Engineer: The target is the lactose/cellobiose-specific IIA subunit of a Bacillota phosphotransferase system: METEQVAFSIILHAGDARSHALEALRYARDHKFTEADESMAQAKIQLIAAHQIQTELLQAEARGGKQEINLLLIHAQDHLMTAILAKDLIEEMILMFKK

The starting binder is an antibody Fv: VH: QITLKESGPTLVKPTQTLTLTCTVSGFSLTDDNVHWIRQPPGKALEWLGVIFFEGGKYYNAAFMSRLTITKDNSKNQVVLTMNNMDPVDTATYYCARSKNFARGMDYWGQGTLVTVSS VL: DIQMTQSPSSLSASVGDRVTITCKASQDILPFLAWYQQKPGKAPKLLIYDASKRATGVPDRFSGSGYGTDFTFTISSLQPEDIATYFCQQLFITDSTFGQGTKLEIK

Predicted structure:
């Protein structure tokens, strides 16, 4: 997998995760908790995808492959970390709406 | 109702640049993503790239060197530009919407056949 | 690139039959697979996303399953209007790829 393909794929899955989490929060605000839980499940699946792509990169490096660190990969990690934080915070916010 | 429509030339000479415009209605380009896909006659679909609602652009590596996708949110238009056309690029070109990349393309334009020949 | 291999390449069935089409990915794509229907001269129509979720307005007779590399698309009771070519698509990495298609005909 090329470095750009890895980075773009992480960014897209992280972006999809954040979008699903925000959708879940909007559902919870409207007391549609079944839909909120479904959207959160989708957010988690997207983060699993982003982590799996990241893990494949780390495993290739561990086997002696040389990985280039560039601004695009760093940017992809920022998207992933902020999406994880958004998902965690939104989970707590949804619990607040549930009582 | 959500619609997408491709427009542009249907015949292009080798080495020329193809420009196709996708005009969208029923959704905002600031909310949703637009993909370009092509289908050579009798062959599988080929994903070309996407422009994301916030403006990020992601291209198939096989076409990245000669492919550009841009958009104008206020005109509801997404533009595909492909340089250095060759007869193998003869295909039906589609634009399509997605709400999320991984959910696939839920609305497609009717497609436009572009023939590349002398 | 992730290669998507569909089988069969064509098939013929009677109205009311259960039809099954498979798609195999060359590597693990988790559940990130979509199924499309394409009628002659028309654009593809999304039927299934995330391997098993029906798109809006898609009849219940269409279903999908799978995770990882092996995916199945099923029409539980074939209808005359289901004559089409069916495609899978992986949406795990950005250089998205489609299967070669399965042409479905009715006897």
């Amino acid at each position: 997998m090329e470095t750009e393909q890895v980075a773009f794929s992480i960014i897209l899955h992280a972006g999809d995760a954040r979008s699903h989490a925000l959708e879940a929060l909007r559902y919870a605000r409207d007391h549609k908790f079944t839909e909120a839980d479904e959207s959160m499940a989708q957010a988690k699946i997207q983060l699993i995808a982003a982590h799996q792509i990241q893990t494949e990169l780390l495993q290739a490096e561990a086997r002696g492959g040389k990985q280039e660190i560039n601004l695009l990969l760093i940017h992809a990690q920022d998207h992933l970390m902020t999406a994880i934080l958004a998902k965690d915070l939104i989970e707590e916010m949804i619990l607040m709406f549930k009582k | 109702q959500i619609t997408l429509k491709e427009s542009g030339p249907t015949l292009v000479k080798p080495t020329q640049t193809l420009t196709l415009t996708c005009t969208v209605s029923g959704f905002s380009l600031t909310d949703d993503n637009v993909h370009w896909i092509r289908q050579p006659p009798g062959k599988a679909l080929e994903w070309l790239g996407v422009i994301f609602f916030e403006g990020g652009k992601y291209y198939n590596a096989a076409f990245m060197s000669r492919l550009t996708i841009t958009k104008d949110n206020s005109k509801n238009q997404v533009v595909l530009t492909m340089n250095n056309m060759d007869p193998v690029d003869t295909a039906t070109y589609y634009c399509a919407r997605s709400k999320n990349f991984a959910r696939g393309m839920d609305y497609w334009g009717q497609g436009t056949l572009v023939t590349v020949s002398s | 690139d992730i290669q998507m291999t569909q089988s069969p390449s064509s098939l013929s069935a009677s109205v009311g039959d259960r039809v099954t089409i498979t798609c195999k990915a060359s590597q693990d794509i988790l559940p990130f697979l979509a199924w499309y229907q394409q009628k002659p001269g028309k654009a593809p129509k999304l039927l299934i996303y995330d391997a098993s979720k029906r798109a809006t307005g898609v009849p219940d007779r269409f279903s999908g399953s799978g995770y990882g590399t092996d995916f199945t698309f099923t029409i539980s009771s074939l209808q005359p209007e289901d004559i089409a070519t069916y495609f899978c698509q992986q949406l795990f990495i950005t250089d998205s790829t489609f299967g070669q298609g399965t042409k479905l005909e009715i006897k």

Where do they meet?

Analyst: On a helical face. VH covers target F8, L12 and D16, while VL reaches from target S9 and H13 to a largely nonpolar patch around I45, A49 and I53. Every structure and effect here is predicted, and none is measured. Numbering is sequential along each chain; binder residues carry VH or VL, and unprefixed residues are the target's. The template is the best design so far.

Engineer: The first mutant is VH R103L/VL T94N. The arginine grazes H20 and Q42; the threonine contacts F8, S9 and L12, with a backbone hydrogen bond to S9. Does predicted affinity go up or down?

Analyst: Far down. No reliable pose emerges, so contacts cannot show which edit is responsible.

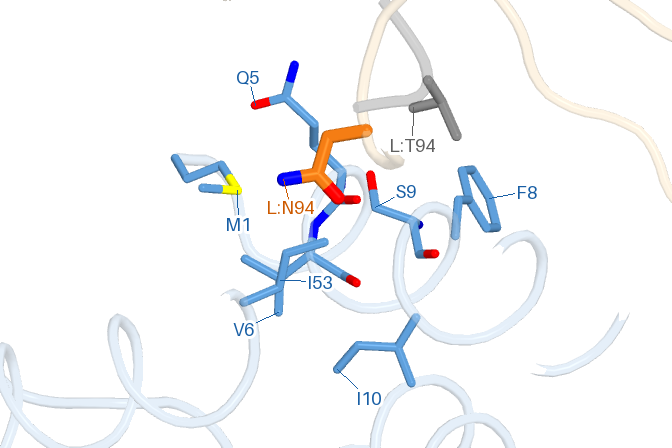
VL T94N overlaid on the template's pose near target Q5, F8 and S9, with the old side chain gray, the new orange and target residues blue. Dashes in these pictures mark polar contacts in a single prediction; some don't hold up in repeat predictions, and the text doesn't count them.

Engineer: In VH Y58M/VL P31I, the original tyrosine rests against F8, I11 and L12, and the proline against I45. Does this mutant lose affinity?

Analyst: Yes, a large loss is predicted, and its placement is uncertain. Losing the aromatic face or the proline's restraint on the loop might be the cause.

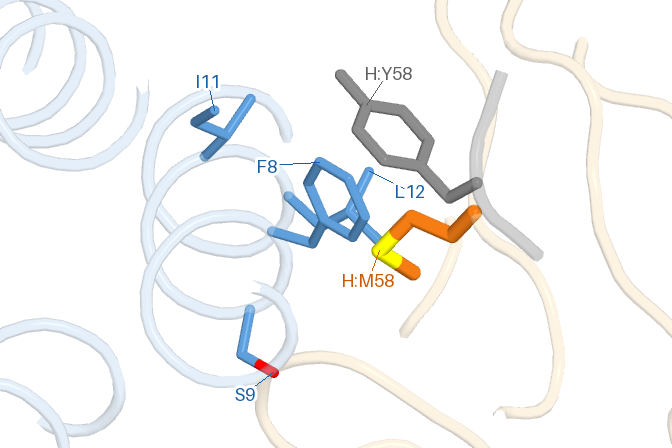
VH Y58M overlaid on the template's pose beside target F8, I11 and L12.

Engineer: VH Y58L/VL F92N replaces that same tyrosine and a phenylalanine that touches A49, Q52 and I53 while its backbone bonds to H13. Is it an improvement on the template?

Analyst: No, it is modelled as a long step backward, without a dependable pose. Removing two rings plausibly strips away too much nonpolar contact.

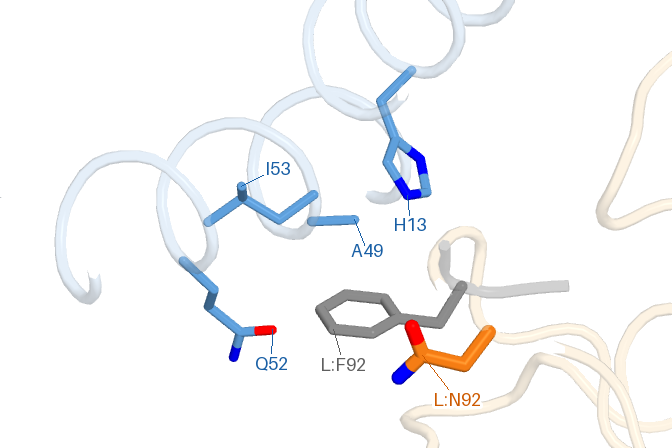
VL F92N with target H13, A49, Q52 and I53.

Engineer: VL L30 lies against A49 and Q52, and VL D95 just reaches Q5. Does VL L30M/D95T hold the target more firmly?

Analyst: No, far less firmly in the prediction. The complex is too uncertain to offer a structural explanation.

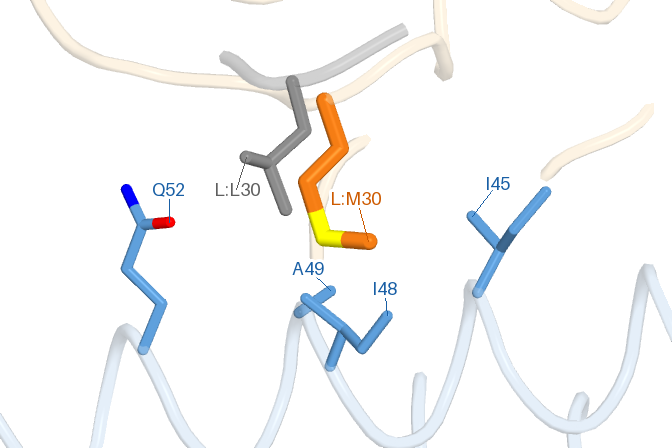
VL L30M overlaid on the template's pose near target I48, A49 and Q52.

Engineer: VL I93L/T94S changes the isoleucine touching M1, Q5, S9 and I53, and the threonine over F8, S9 and L12. Which way does affinity move?

Analyst: Up, by the prediction, and this becomes the template. VL L93 retains M1, Q5 and I53, while VL S94 retains F8 and the backbone bond to S9. Both edits remove beta branching, which may let the loop settle more comfortably against the helix, though their effects cannot be separated.

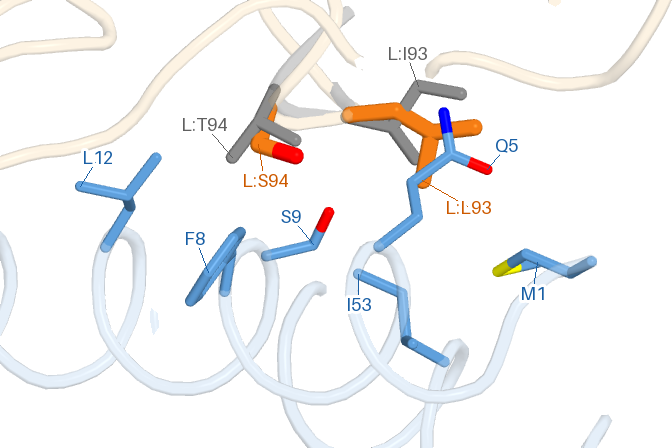
VL I93L/T94S with target M1, Q5, F8, S9, L12 and I53.

Engineer: VH Y58 now contacts F8 and L12, and VL L93 has those M1, Q5 and I53 contacts. Does VH Y58F/VL L93S give up affinity?

Analyst: Yes, predicted affinity falls. The phenylalanine covers F8, I11 and L12, but the serine only skims the target, and VH F52 comes off L12. Losing the leucine's nonpolar bulk seems the likelier cause.

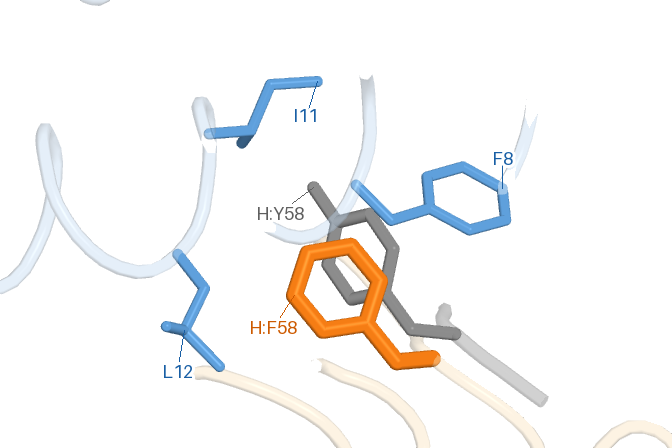
VH Y58F beside target F8, I11 and L12.

Engineer: VH Y58F/A102Y pairs the same tyrosine edit with a change to an alanine whose only contact is a backbone bond to D16. Does it improve on the template?

Analyst: No, they are predicted to be roughly equal, so the template stays. VH Y102 fits against L12, H13, D16 and Q46 and hydrogen-bonds to H13, while VH F58 touches Q5 and F8. VH N100 gains a bond to D16, but the backbone bonds to that aspartate disappear. Gains and losses may cancel.

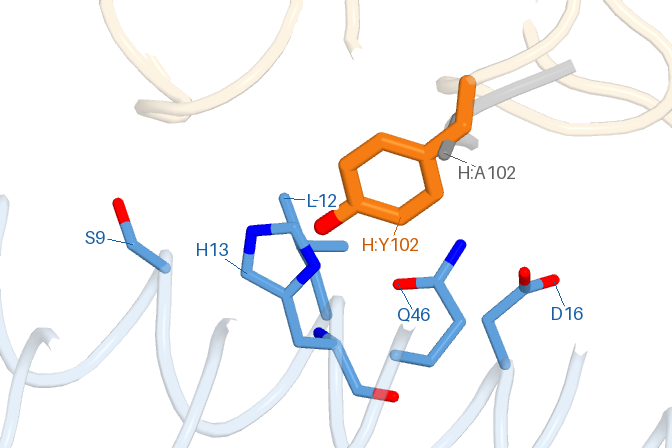
VH A102Y among target L12, H13, D16 and Q46.

Engineer: VH A102Y/VL S94A changes that alanine again, along with the serine that touches F8 and bonds to S9. Is the target bound more firmly?

Analyst: Yes, far more firmly as modelled, and both edits enter the template. VH Y102 makes the same contacts, bonding to both side chain and backbone of H13. VL A94 keeps F8 and the S9 bond, which needs only backbone. Hydrogen bonds also appear from VH N100 to D16, VL D95 to Q5 and the VL D28 backbone to Q52. The tyrosine's partner edit evidently matters: alanine may suit the spot beside F8 better than serine, or VH Y58F may have masked a benefit earlier.

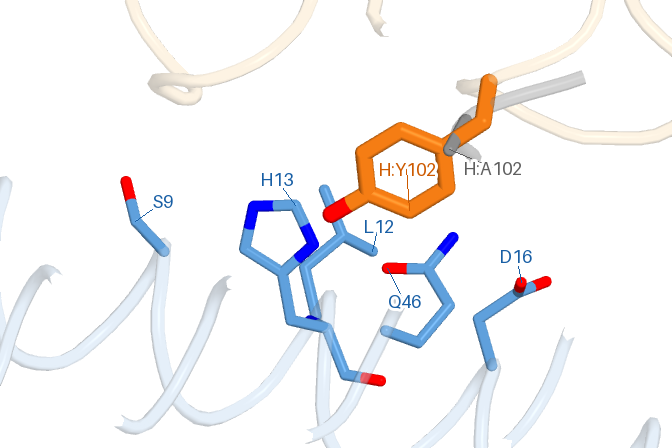
VH A102Y with target S9, L12, H13, D16 and Q46.

Engineer: VH Y102F/VL F92H alters that new tyrosine at H13 and the phenylalanine on A49, Q52 and I53. Does affinity rise or fall?

Analyst: Neither, the prediction suggests, and the template is kept. VH F102 preserves the packing without the bonds to H13, while VL H92 bonds to H13 and Q52 and still covers A49 and I53. Either the tyrosine's ring matters more than its hydroxyl, or the histidine compensates.

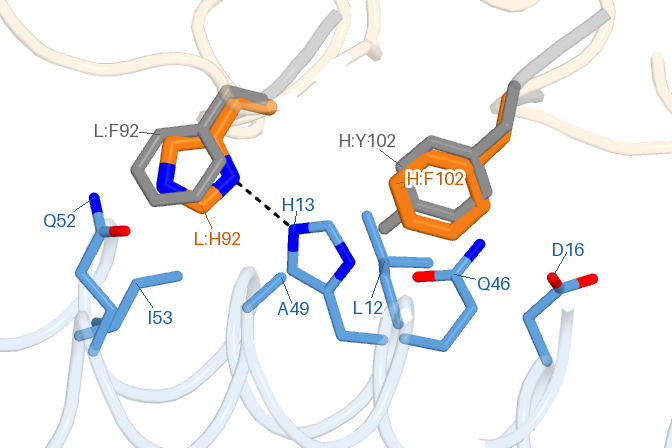
VH Y102F/VL F92H with target L12, H13, D16, A49, Q52 and I53.

Engineer: VL D50F/F92L replaces an aspartate that brushes Q42, plus the same phenylalanine over A49. Is affinity lost?

Analyst: No, computed affinity is about preserved, and the template stands. VL L92 keeps A49, I53 and the backbone bond but leaves Q52. VL F50 meets Q42 and I45, and VH Y102 shifts its hydrogen bonding to H20. Leucine may be bulky enough here, although the added ring could hide a cost.

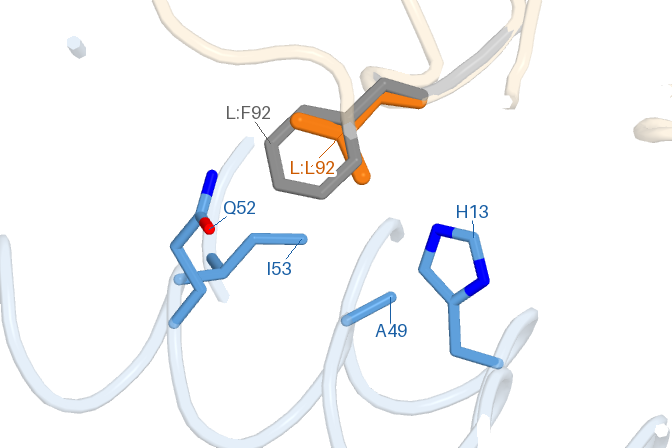
VL F92L beside target H13, A49, Q52 and I53.

Engineer: VL L30 now sits on I48 and A49, near VL F92 on A49, Q52 and I53. Is VL L30F/F92A an improvement?

Analyst: No, a large predicted setback. VL F30 touches A49 and Q52, but VL A92 keeps only its backbone bond, and the bonds from VL D28 and VL D95 vanish. Alanine probably leaves a gap over A49 and I53 that the new ring cannot fill.

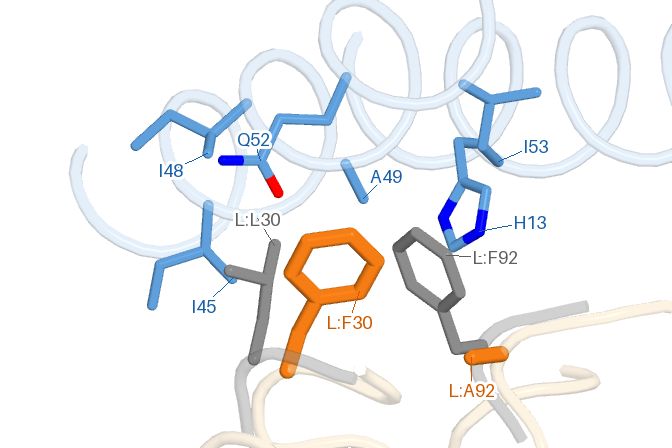
VL L30F/F92A with target I48, A49, Q52 and I53.

Engineer: VH N100E/VL D95W changes the asparagine bonded to D16 and the aspartate bonded to Q5. Does it grip the target more tightly?

Analyst: No, the modelled grip is much weaker. VH E100 bonds to H20 instead, and VL W95 lies along E2, E4 and Q5 without a hydrogen bond. VH Y102 also loses a bond to H13. Placing a negative charge near D16 may add repulsion to these losses.

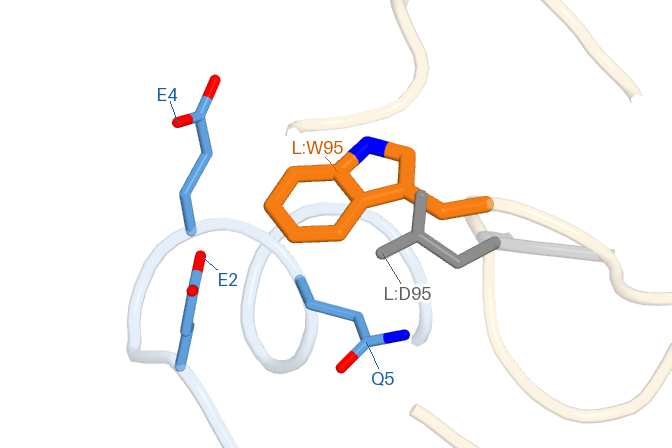
VL D95W near target E2, E4 and Q5.

Engineer: VL F92H/D95H revisits the phenylalanine on A49, Q52 and I53 and the aspartate at Q5. Does it push affinity up or down?

Analyst: Down, as predicted for the pair. VL H92 bonds to H13 and still covers A49 and I53, but VL H95 hardly reaches Q5. Since VL F92H is tolerated in another pairing, the lost Q5 bond is a reasonable suspect, though VL H92 also lacks its Q52 bond here.

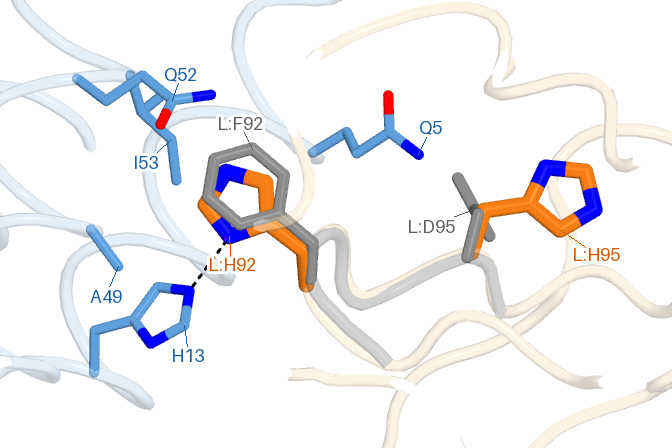
VL F92H/D95H with target Q5, H13, A49, Q52 and I53.

Engineer: VH F52 leans on F8 and L12, and VL L30 on I48 and A49. Does VH F52I/VL L30S lose affinity?

Analyst: Yes, the expected loss is large. The isoleucine only grazes L12, and the serine has no lasting contact. VH Y102 loses its H13 bonds too. A new salt bridge from VH E54 to R18 apparently cannot repay the loss of nonpolar packing on both chains.

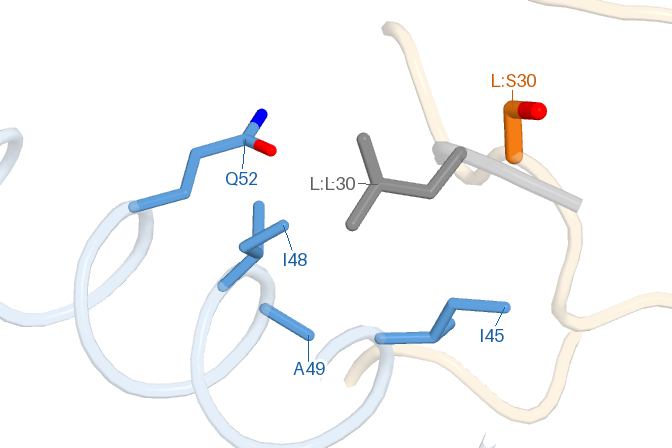
VL L30S beside target I45, I48, A49 and Q52.

Engineer: VH Y102A/VL D95T replaces the tyrosine spanning L12, H13, D16 and Q46 and the aspartate bonded to Q5. Does it beat the template?

Analyst: No, it is predicted to fall far behind. VH A102 offers just a backbone bond to D16, and VL T95 scarcely meets Q5. The VH loop picks up other contacts with D16, S19 and H20, but these seem a poor substitute for the ring and the Q5 bond.

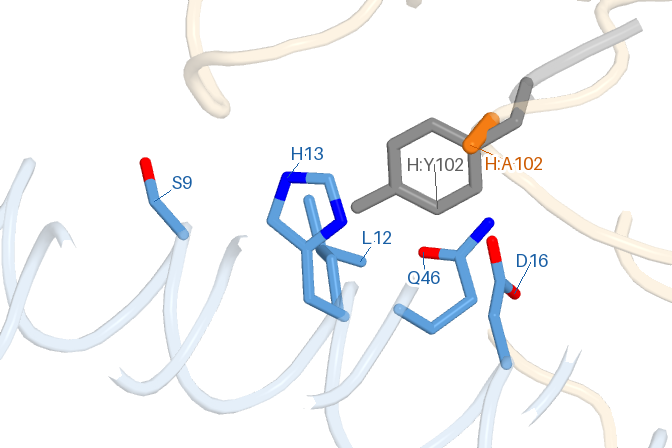
VH Y102A among target L12, H13, D16 and Q46.

Engineer: VH F52E/VL F32T changes two phenylalanines, the first on F8 and L12, the second on H13, I45, Q46 and A49. Is binding firmer?

Analyst: No, predicted binding is far weaker. The glutamate makes only glancing contact with L12, as does the threonine with I45, and VH Y102 no longer bonds to H13. Charged or small polar side chains probably cannot cover these nonpolar surfaces.

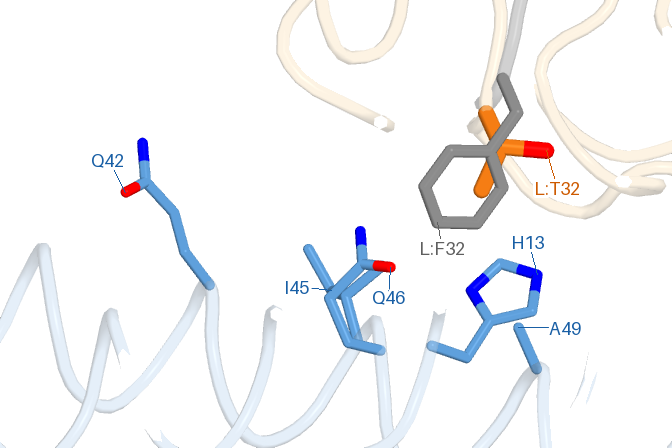
VL F32T with target H13, I45, Q46 and A49.

Engineer: VL P31Y/F32W enlarges the proline on I45 and that phenylalanine between H13 and A49. Where does affinity go?

Analyst: Sharply down in the prediction, with no trustworthy pose. Crowding or a changed loop shape is possible, but there are no contacts to confirm either.

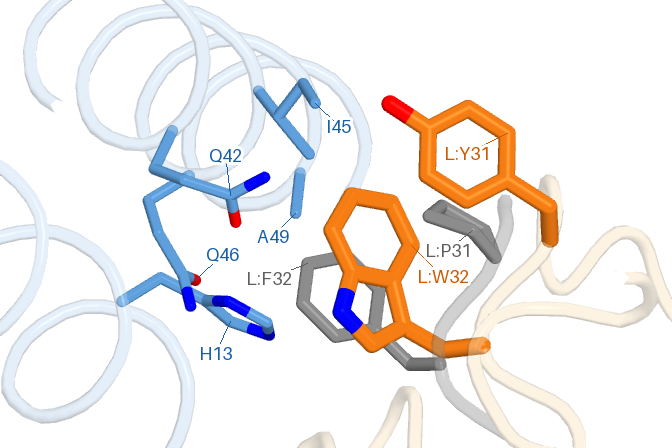
VL P31Y/F32W with target H13, Q42, I45, Q46 and A49.

Engineer: VH Y102A/VL L93I exchanges the tyrosine lying across L12, H13, D16 and Q46 and the leucine now touching only I53. Does it cost affinity?

Analyst: Yes, the computed cost is large. VL I93 reaches M1, Q5 and I53, but VH A102 again has only its backbone bond. Both mutants that cut this tyrosine to alanine fare badly, which points to the ring, although neither isolates it.

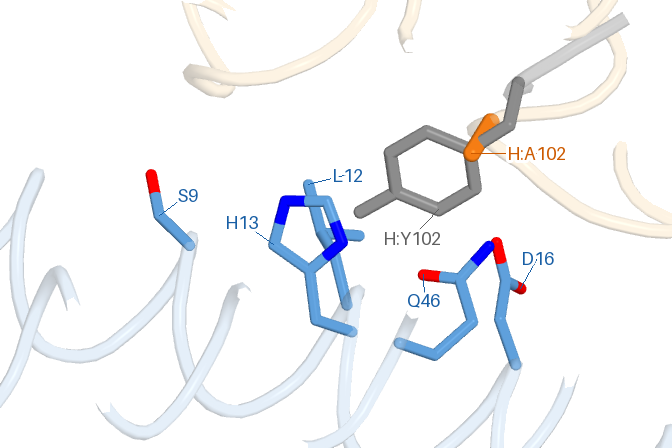
VH Y102A beside target S9, L12, H13, D16 and Q46.

Engineer: Which design comes out best overall?

Analyst: The one carrying VH A102Y and VL I93L/T94A. It is predicted to be far better than the start, with a confidently modelled interface: VH: QITLKESGPTLVKPTQTLTLTCTVSGFSLTDDNVHWIRQPPGKALEWLGVIFFEGGKYYNAAFMSRLTITKDNSKNQVVLTMNNMDPVDTATYYCARSKNFYRGMDYWGQGTLVTVSS VL: DIQMTQSPSSLSASVGDRVTITCKASQDILPFLAWYQQKPGKAPKLLIYDASKRATGVPDRFSGSGYGTDFTFTISSLQPEDIATYFCQQLFLADSTFGQGTKLEIK

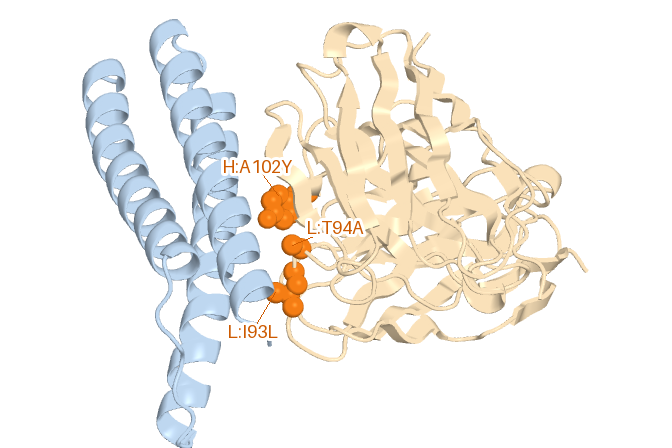
The whole final complex, with the target pale blue, the binder pale orange and side chains that differ from the start as orange spheres.

Engineer: What does this target want from a binder?

Analyst: The edits come in pairs, so each preference is an inference. The predictions favor an aromatic ring at VH 102, tyrosine or perhaps phenylalanine, against L12, H13, D16 and Q46. They favor aromatics at VH 52 and VH 58 over the F8 and L12 patch, and VL L30, VL P31 and VL F32 along I45 to A49. VL 92 needs enough bulk to cover A49 and I53; phenylalanine serves, with leucine or histidine tolerated in some pairings. Leucine suits VL 93, and a small residue suits VL 94, whose backbone bonds to S9. VH N100 and VL D95 supply hydrogen bonds to D16 and Q5.

The predictions argue against alanine at VH 102 or VL 92, small polar or charged replacements on the nonpolar patches, an acidic side chain beside D16, and enlarging VL 31 and VL 32 together.